# A nanobody against a biotin/lipoyl-binding carrier protein

A lysine flanked by methionines marks one loop of the biotin/lipoyl-binding carrier protein from Saccharopolyspora sp. HNM0983. In biotin carriers, such a lysine holds the cofactor.

Target sequence: MAEEIRAEMVANVMSVSVTAGDRVGDGDALVLLESMKMEIPVLSEVSGTVAQVGVQAGDVVQEGDLIATVE

Starting binder, a 124-residue nanobody: QVQLVESGGGSVQAGGSLRLSCAASGSTISNYVMAWFRQAPGKGREGVAVIGRVEVYLDAVKGRFTISQDNAKNTLYLQMNSLKPEDTAMYYCAASSSGRIRYYVIPEGQADYWGQGTQVTVSS

Computed backbone of the complex, before any changes:
């Protein structure tokens, strides 16, 4: 089953560390967000293959926006 | 239910250090995402540091402050080094069991429990 990682708050996307097809492990960084004057890494909570990356550096995300899918 | 009590605040000259403690009772802090917030006079409360799966810091304090916790003592700490006058504020301990755990941060409105605060005053 695919795991969807979605934004939980308004944030700026600082960087994206993965692309579709990459293998990731539990705890690997997917993107770096900026919010509340903090740099917030978004980590995978599963091991798998990145199926989709829904953001790019420079984007502003809202709560609920797709960041990535890991299968 | 968890009760949080901060201590270790005080007055210090710029460049000095303080270590804040947040003693918890009623529940084990390892079940929560723990954080420090601060509020300067006339300003809103802002997050300072969060400890969850990773440590996340306010940009203005990164490299100077260190959040840690001792699960055996059920206590959260904030080591504050190289203090500046702009660090003057009431410092609050907070705990959250919310679904924001994936980001390992606590927006102010998502904290379930708060301490009473401890005052930190940094003079020139």
């Amino acid at each position: 089953m695919a795991e969807e990682i979605r934004a939980e708050m308004v944030a700026n996307v600082m960087s994206v560390s993965v692309t579709a097809g990459d293998r990731v492990g539990d705890g690997d960084a997917l993107v770096l967000l900026e919010s509340m004057k903090m740099e917030i890494p978004v980590l995978s909570e599963v091991s798998g293959t990145v199926a989709q990356v829904g953001v790019q550096a420079g984007d502003v995300v809202q709560e609920g926006d797709l960041i990535a899918t890991v299968e | 239910q968890v009760q949080l009590v901060e201590s270790g605040g005080g007055s210090v000259q710029a460049g000095g250090s303080l270590r804040l403690s947040c003693a918890a009772s009623g529940s084990t802090i390892s079940n929560y995402v723990m954080a420090w917030f601060r509020q300067a006079p006339g300003k809103g409360r802002e997050g300072v540091a969060v400890i969850g799966r990773v440590e996340v810091y306010l940009d203005a304090v990164k490299g100077r402050f260190t959040i840690s916790q001792d699960n055996a003592k059920n206590t959260l700490y904030l080591q504050m080094n190289s203090l500046k006058p702009e660090d003057t504020a009431m410092y609050y301990c907070a705990a959250s069991s919310s679904g924001r755990i994936r980001y390992y941060v606590i927006p102010e409105g998502q904290a379930d429990y708060w301490g009473q605060g401890t005052q930190v005053t940094v003079s020139s």

Numbering is sequential along each chain and follows no antibody scheme. The target's site included that lysine, Lys37, a nonpolar patch around Met9, Leu33 and Ile40, and the acidic Glu8, Asp26, Glu39 and Glu45. All structures and binding outcomes here were computed, and none was measured. In each trial a script made substitutions in the best binder so far, called the reference.

## 1. G99H and R100N

In the binder's CDR3, Gly99 had no stable contact, while Arg100 hydrogen-bonded to the target's Glu8 backbone and formed a salt bridge with Glu63. With G99H and R100N introduced, predicted affinity held about steady, and the starting design remained the reference. His99 found no partner and Asn100 only grazed Glu8, suggesting that the salt bridge was dispensable.

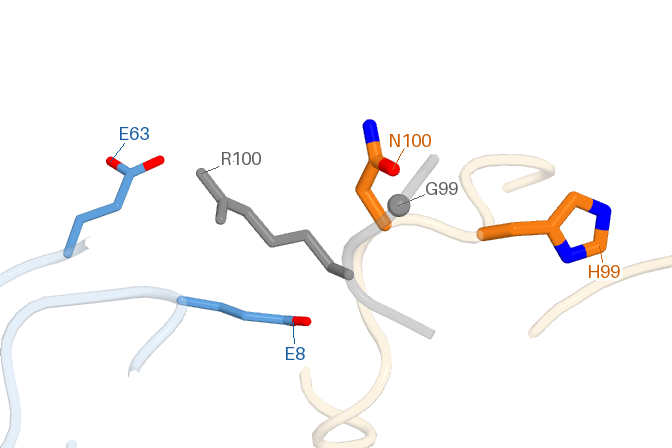
R100N and G99H beside target Glu8 and Glu63, with old side chains gray, new ones orange and target residues blue. Here and below, any dashes link polar atoms that lie close in one sampled model; the description keeps to bonds found in a majority of the models.

## 2. L58D, G99N, I101K and R102H

Binder Leu58, in CDR2, rested against target Lys37. In CDR3, Gly99 was free, Ile101 brushed target Glu8, and Arg102 touched Ile5 and paired with Glu45. On this prediction, the substitutions would make binding far weaker, and they were discarded. No reliable complex emerged, so contacts could not explain the loss.

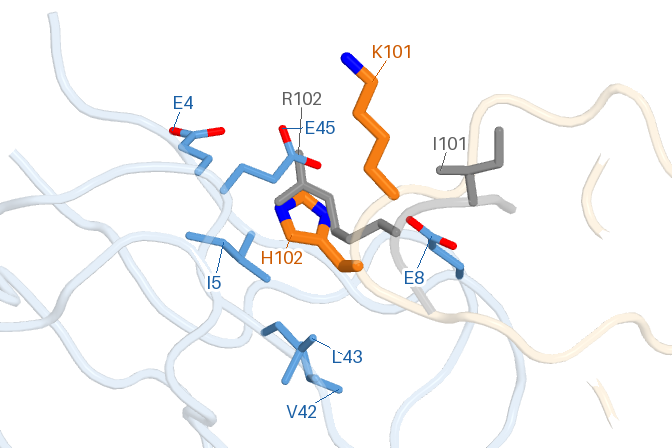
R102H and I101K near target Ile5, Glu8 and Glu45.

## 3. Y57F, D59N, R100S and R102Y

Binder Tyr57 skimmed the target's Lys37 loop, and Asp59 bonded to Lys37 backbone to backbone, close to Glu39. The arginines paired with target Glu63 and Glu45. Predicted binding moved upward, and this design became the reference.

Phe57 stayed peripheral, while Ser100 hydrogen-bonded to target Glu8 and Tyr102 lay against it. Asn59 kept the backbone bond and added another hydrogen bond to the Lys37 backbone. A neutral amide plausibly relieved repulsion from Glu39, although its contribution was not isolated.

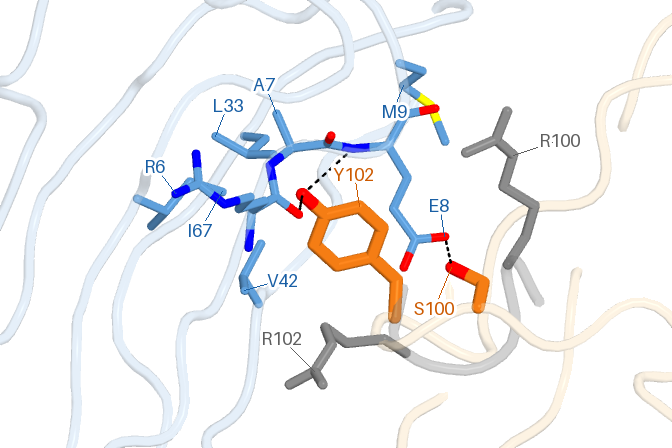
R102Y and R100S near target Arg6, Glu8 and Met9.

## 4. V56K, L58M, N59W and I101Y

Binder Val56 touched target Met38, Leu58 and Asn59 held Lys37, and the backbone of Ile101 bonded to Glu8. The affinity predicted with these substitutions trailed far behind that of the reference, which was kept. The binder could not be placed with confidence. Added charge and bulk in CDR2 may have fitted poorly against the lysine loop.

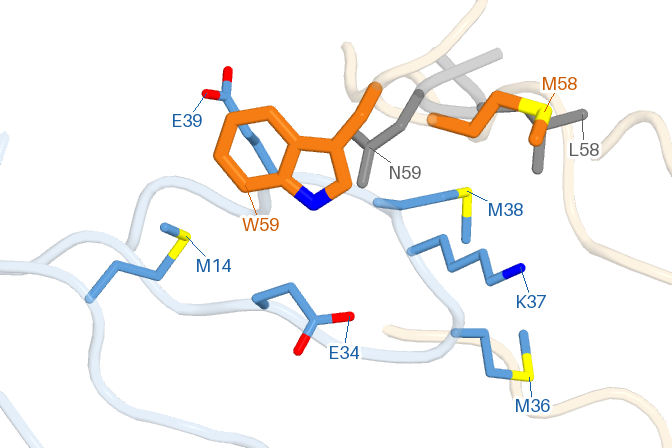
N59W and L58M near target Lys37, Met38 and Glu39.

## 5. I101Y and Y103M

Binder Ile101 bonded through its backbone to target Glu8. Tyr103, originally on the nonpolar patch, had no lasting contact in this reference. With both substitutions introduced, predicted affinity rose, giving a new reference.

Tyr101 preserved the backbone bond. Met103 settled against target Ala7, Glu8, Met9, Leu33 and Ile40 and bonded through its backbone to Glu8, while binder Pro107 reached Met9. Covering the patch again, with a flexible hydrophobic side chain, was the likely benefit.

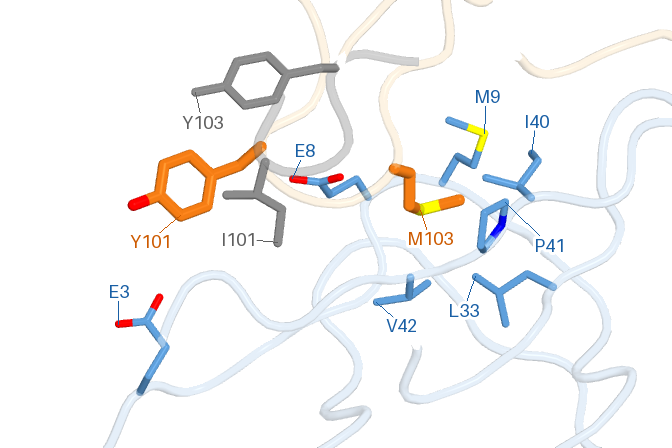
Y103M and I101Y near target Glu8, Met9, Leu33 and Ile40, with the old binder laid onto the new pose.

## 6. V56T, S100G, Y101P and Y102F

Binder Val56 touched target Met38, and Ser100, Tyr101 and Tyr102 all hydrogen-bonded to Glu8. Tyr102 also engaged target Glu3, Glu4, Ile5 and Glu45. On this prediction, the substitutions would make binding much weaker, and none was retained. Phe102 moved onto the nonpolar patch, Met103 lost its hold on Glu8 and Met9, and Thr56 made only glancing contact. Glycine lacks serine's hydroxyl and proline lacks a backbone NH, so the missing donors may have let CDR3 slip.

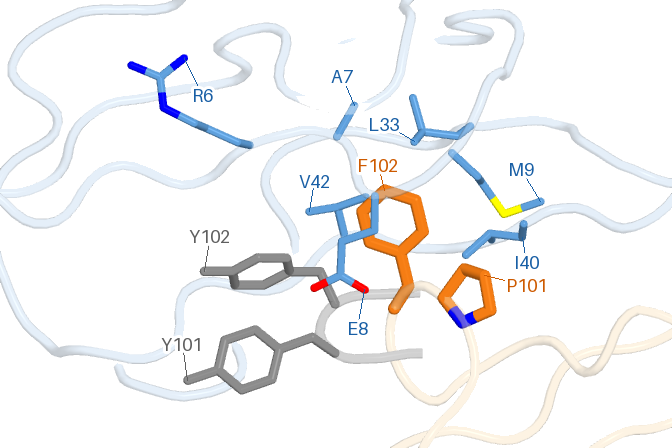
Y102F and Y101P near target Glu8, Met9 and Leu33, with the old binder laid onto the new pose.

## 7. L58A, S100H and Y102G

Binder Leu58 lay against target Lys37, Ser100 bonded to Glu8, and Tyr102 spanned the target's N-terminal segment and Glu45. Predicted binding went sharply downward, and the reference stood. The modelled arrangement was uncertain, though stripping away the leucine and tyrosine side chains probably removed useful contact surface.

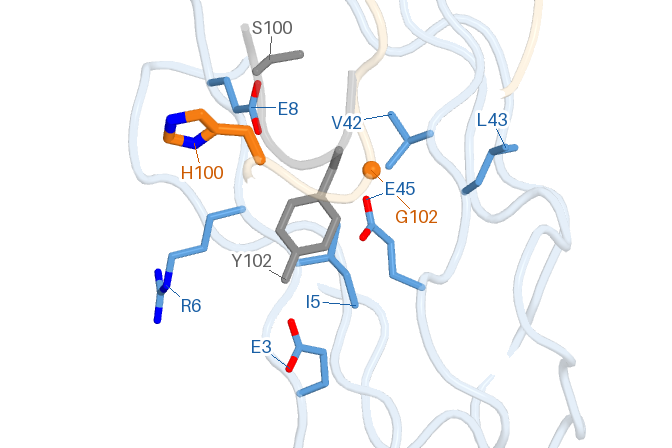
Y102G and S100H near target Glu3, Ile5, Glu8 and Glu45.

## 8. N59D, Y102R and M103Y

Binder Asn59 held target Lys37, Tyr102 lay across Ile5, Glu8 and Glu45, and Met103 covered the patch. With all three returned to their starting identities, computed affinity trailed that of the reference, which was kept. Tyr103 occupied the patch and Arg102 paired with Glu45, but binder Arg53 lost its own bridge to that glutamate. Asp59 sat near target Glu34 and Glu39, a possible electrostatic cost.

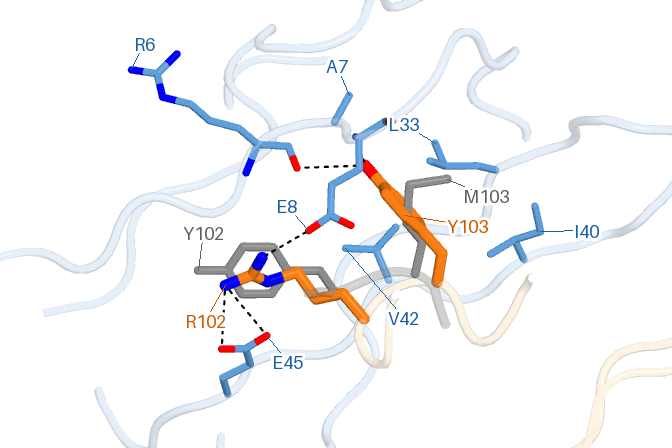
M103Y and Y102R near target Glu8, Leu33, Ile40 and Glu45.

## 9. R53W, N59I, Y104R and I106V

Binder Arg53 formed salt bridges with target Asp26 and Glu45, Asn59 held Lys37, Tyr104 bonded to Glu45, and Ile106 was free. With the substitutions introduced, predicted affinity fell, and they were dropped. Trp53 lay against target Gly27 and Leu43, and Ile59 kept the backbone pairing, while Arg104 and Val106 found no partners. Nonpolar contact apparently did not repay the lost polar bonds.

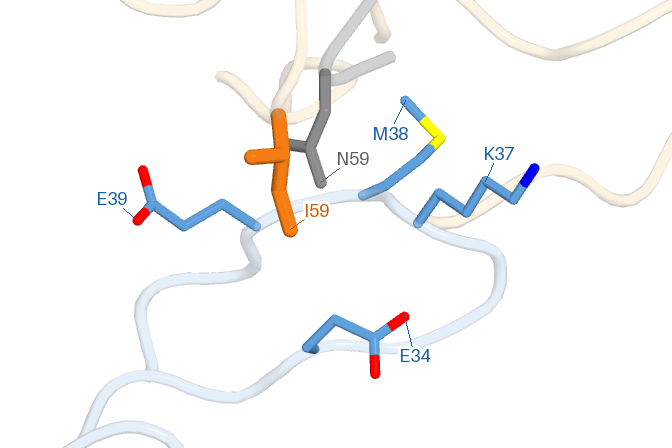
N59I near target Glu34, Lys37, Met38 and Glu39.

## 10. L58A, N59D and S100R

Binder Leu58 and Asn59 both touched target Lys37, and Ser100 bonded to Glu8. On this prediction, the substitutions would make binding far weaker, so the reference remained. No trustworthy structure showed why, but a shorter side chain beside a new negative charge may have loosened CDR2.

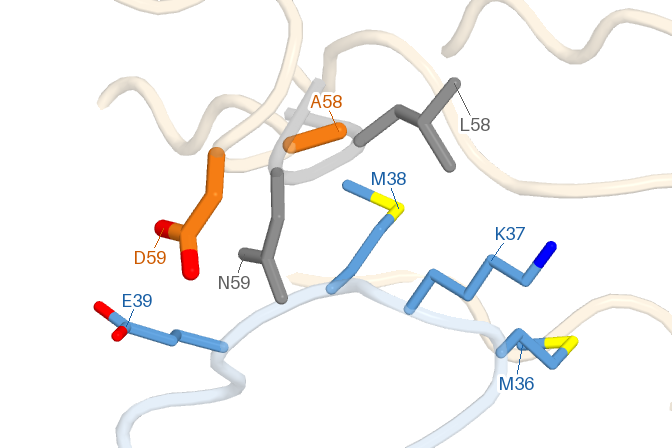
N59D and L58A near target Met36, Lys37, Met38 and Glu39.

## 11. V33A, N59D and M103Y

Binder Val33, in CDR1, made no regular contact, whereas Asn59 held target Lys37 and Met103 covered the patch. The predicted direction was steeply downward, and the variant was set aside. Ala33 remained out of contact, Asp59 approached target Glu34 and Glu39, and Tyr103 merely brushed Glu8. Because tyrosine had fitted the patch in trial 8, V33A may have altered the support for CDR3 indirectly.

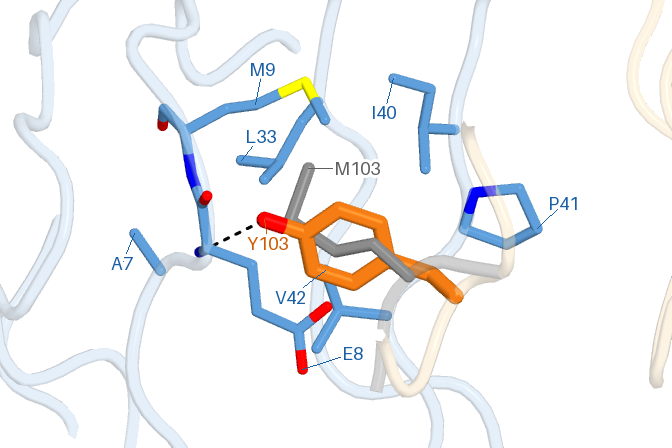
M103Y near target Glu8, Met9, Leu33 and Ile40.

## 12. N59D, Y102R, Y104T and P107L

Binder Asn59 held target Lys37, Tyr102 and Tyr104 both met Glu45, and Pro107 touched Met9 and Met36. The affinity predicted for this variant roughly equalled that of the reference, which stayed in place. Arg102 paired with Glu45 and gained a backbone bond to target Leu43, Thr104 was unengaged, and Leu107 kept proline's contacts. Asp59 again lay near the target's glutamates, so any penalty for its charge could apparently be offset.

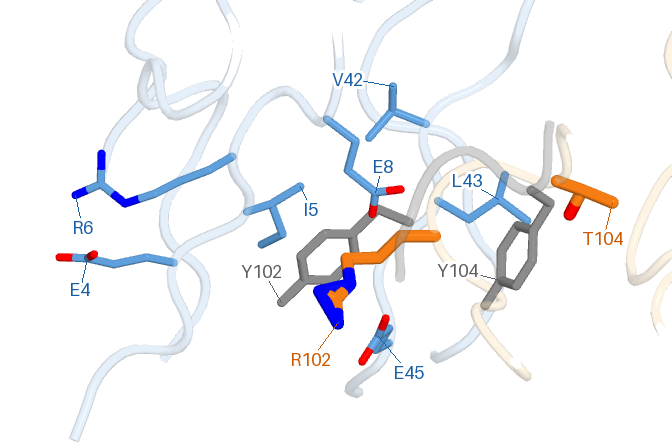
Y102R and Y104T near target Glu8, Leu43 and Glu45.

## 13. Y101K, Y102P, I106N and P107K

The backbones of binder Tyr101 and Tyr102 bonded to target Glu8, Ile106 was free, and Pro107 touched Met9 and Met36. With the substitutions introduced, modelled affinity fell, and the reference was unchanged. Lys101 and Pro102 only skimmed Glu8, and Met103 lost its bond there too. Asn106 gained contacts with target Ser35, Met36 and Met38, and Lys107 still touched Met36, seemingly too little to compensate.

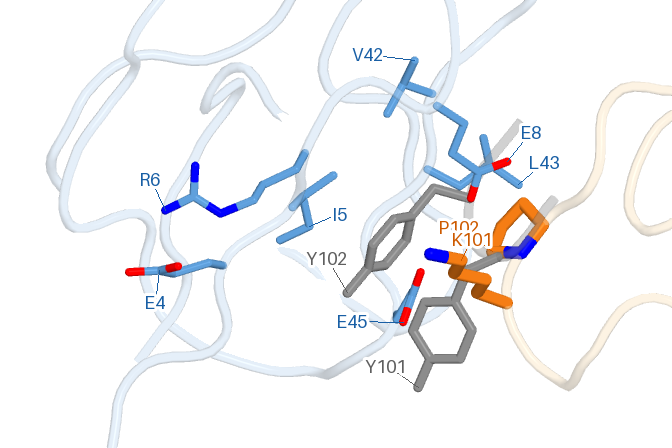
Y102P and Y101K near target Ile5, Glu8 and Glu45.

## 14. R53H, S100P, V105I and I106S

Binder Arg53 bridged target Asp26 and Glu45, Ser100 bonded to Glu8, Val105 touched Met9, Met36 and Ile40, and Ile106 was free. On this prediction, the substitutions would make binding much weaker, and they were rejected. Pro100 rested on Glu8, but His53, Ile105 and Ser106 had no consistent partners. The losses in both CDR2 and CDR3 suggested a general shift of the binder.

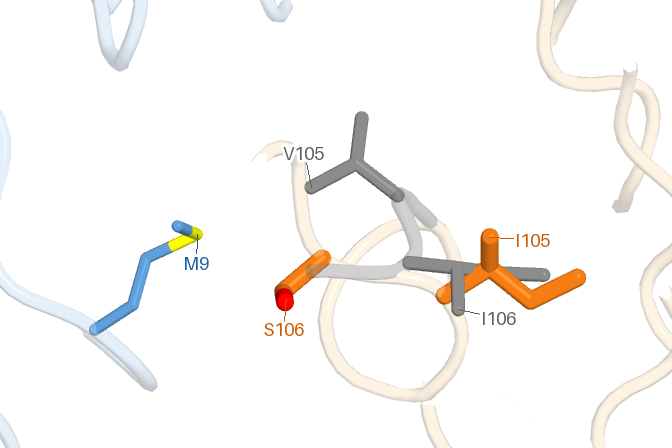
V105I and I106S with target Met9, the old binder laid onto the new pose.

## 15. R53H and Y102R

Binder Arg53 touched target Leu43 as well as Asp26 and Glu45, while Tyr102 lay across Ile5, Glu8 and Glu45. Predicted binding moved downward, leaving the reference in place. Arg102 kept much of tyrosine's footprint and paired with target Glu3 and Glu45, but His53 scarcely reached Leu43. Since Y102R was tolerated in trial 12, the shorter, largely neutral histidine was the likelier cause.

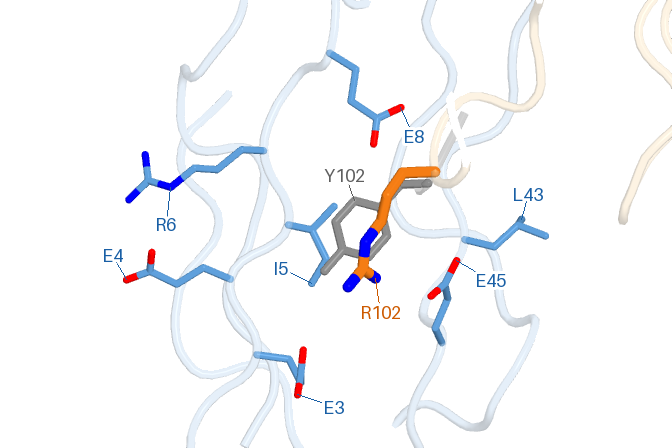
Y102R near target Glu3, Ile5, Glu8 and Glu45.

## 16. G99A, M103Y and Y104I

Binder Gly99 was free, Met103 covered the patch, and Tyr104 bonded to target Glu45. The affinity predicted with these substitutions exceeded that of the reference, and all three were carried forward.

Ala99 made no stable contact. Tyr103 lay against target Ala7, Glu8, Leu33, Ile40 and Val42 and bonded to the Glu8 backbone. Ile104 touched target Leu43 and paired backbone to backbone with Pro41, while Tyr102 gained a bond to Asp26. Isoleucine favors extended backbones and may have aligned CDR3 with the target strand. M103Y had also appeared in two predicted losses, so its value probably depended on context.

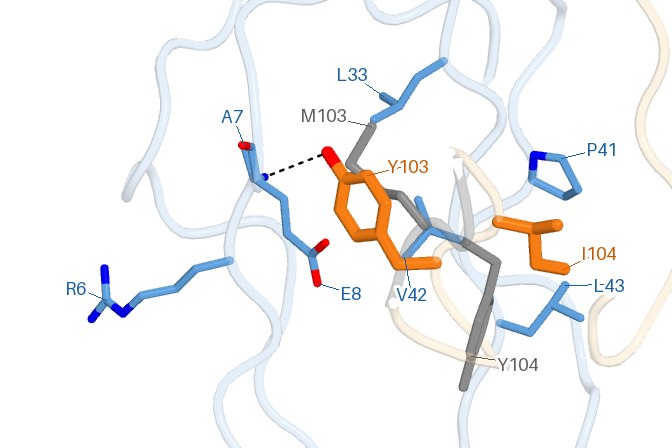
M103Y and Y104I near target Glu8, Leu33, Pro41 and Leu43.

## 17. V56I, N59F and Y103V

Binder Val56 touched target Met38 and Pro41, Asn59 held Lys37, and Tyr103 filled the patch. With the substitutions introduced, predicted affinity fell sharply, and the reference stood. Ile56 and Phe59 both broadened their contacts, but Val103 lost touch with the target and Tyr102 left Asp26. Valine was probably too short to reach the patch.

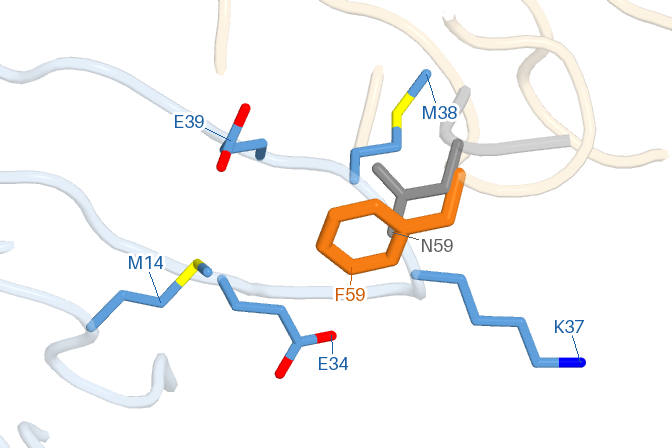
N59F near target Met14, Glu34, Lys37 and Glu39.

## 18. V54F and N59D

Binder Val54 rested on target Leu43, and Asn59 bonded to the Lys37 backbone. On this prediction, the pair would make binding far weaker, and it was not adopted. Without a dependable structure, crowding by phenylalanine and repulsion of aspartate remained conjectures.

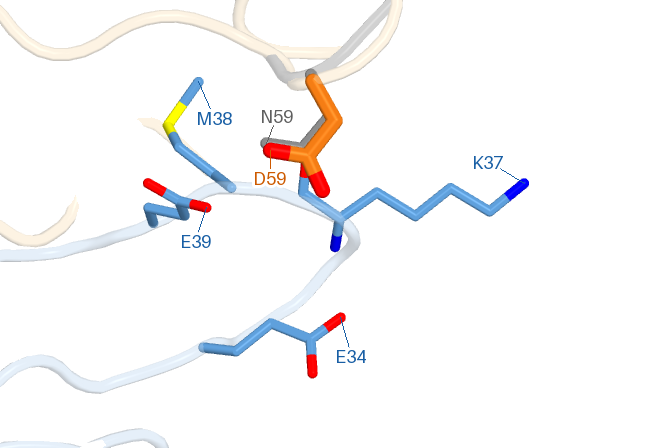
N59D near target Glu34, Lys37 and Glu39.

## 19. R53Q and Y102R

Binder Arg53 formed a salt bridge with target Asp26, and Tyr102 hydrogen-bonded to the same residue while lying along Leu43, Ser44 and Glu45. Predicted binding went steeply downward, and the reference was retained. Gln53 touched only Leu43, and Arg102 kept a backbone bond to Leu43 and paired with Glu45. Neither engaged Asp26, which may explain the loss.

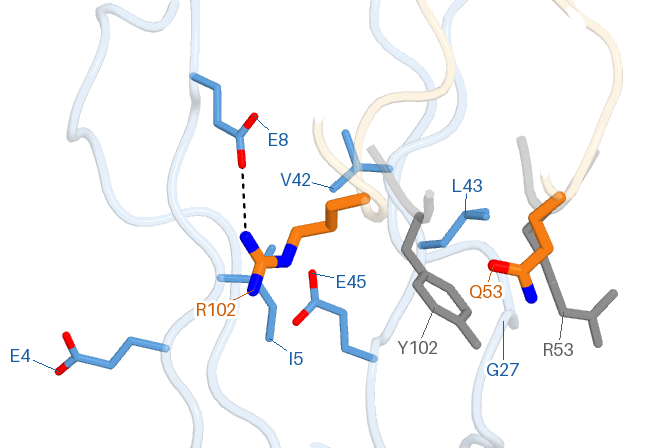
Y102R and R53Q near target Gly27, Leu43 and Glu45.

## What the target asks of a binder

The design from trial 16 was the best overall, with predicted binding far stronger than at the start. It carried Y57F, D59N, G99A, R100S, I101Y, R102Y and Y104I, with position 103 back to tyrosine.

Final sequence: QVQLVESGGGSVQAGGSLRLSCAASGSTISNYVMAWFRQAPGKGREGVAVIGRVEVFLNAVKGRFTISQDNAKNTLYLQMNSLKPEDTAMYYCAASSSASYYYIVIPEGQADYWGQGTQVTVSS

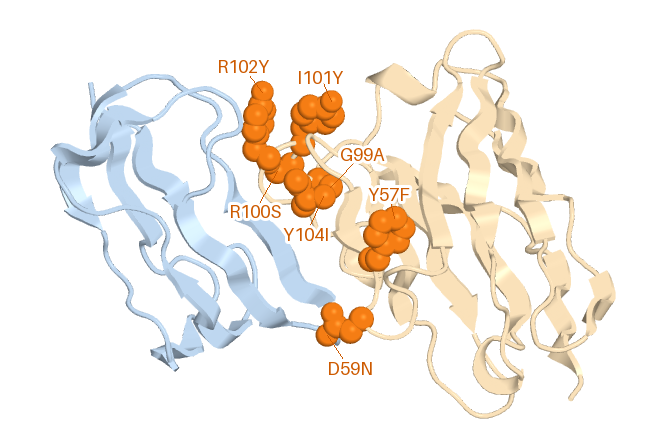
The final complex, with the target pale blue, the binder pale orange and side chains that differ from the start as orange spheres.

Every trial combined substitutions, so preferences at single positions remained inferences. In CDR3, the predictions favored tyrosine or methionine at 103, long enough to cover the target's patch around Leu33 and Ile40. They also favored Tyr102 and Ile104, whose backbones paired with target Leu43 and Pro41, and the nonpolar Val105 and Pro107 against target Met9.

In CDR2, they favored arginine at 53 facing target Asp26, aliphatic residues at 54, 56 and 58, and neutral asparagine at 59 against the target's Lys37 backbone. Framework Lys62, never varied, paired with target Glu39.

The predictions generally disfavored replacing Arg53, shortening the side chain at 58, putting valine at 103 or introducing proline at 100 to 102. Aspartate at 59, near the target's glutamates, usually accompanied weaker predicted binding, and large hydrophobic residues there always did.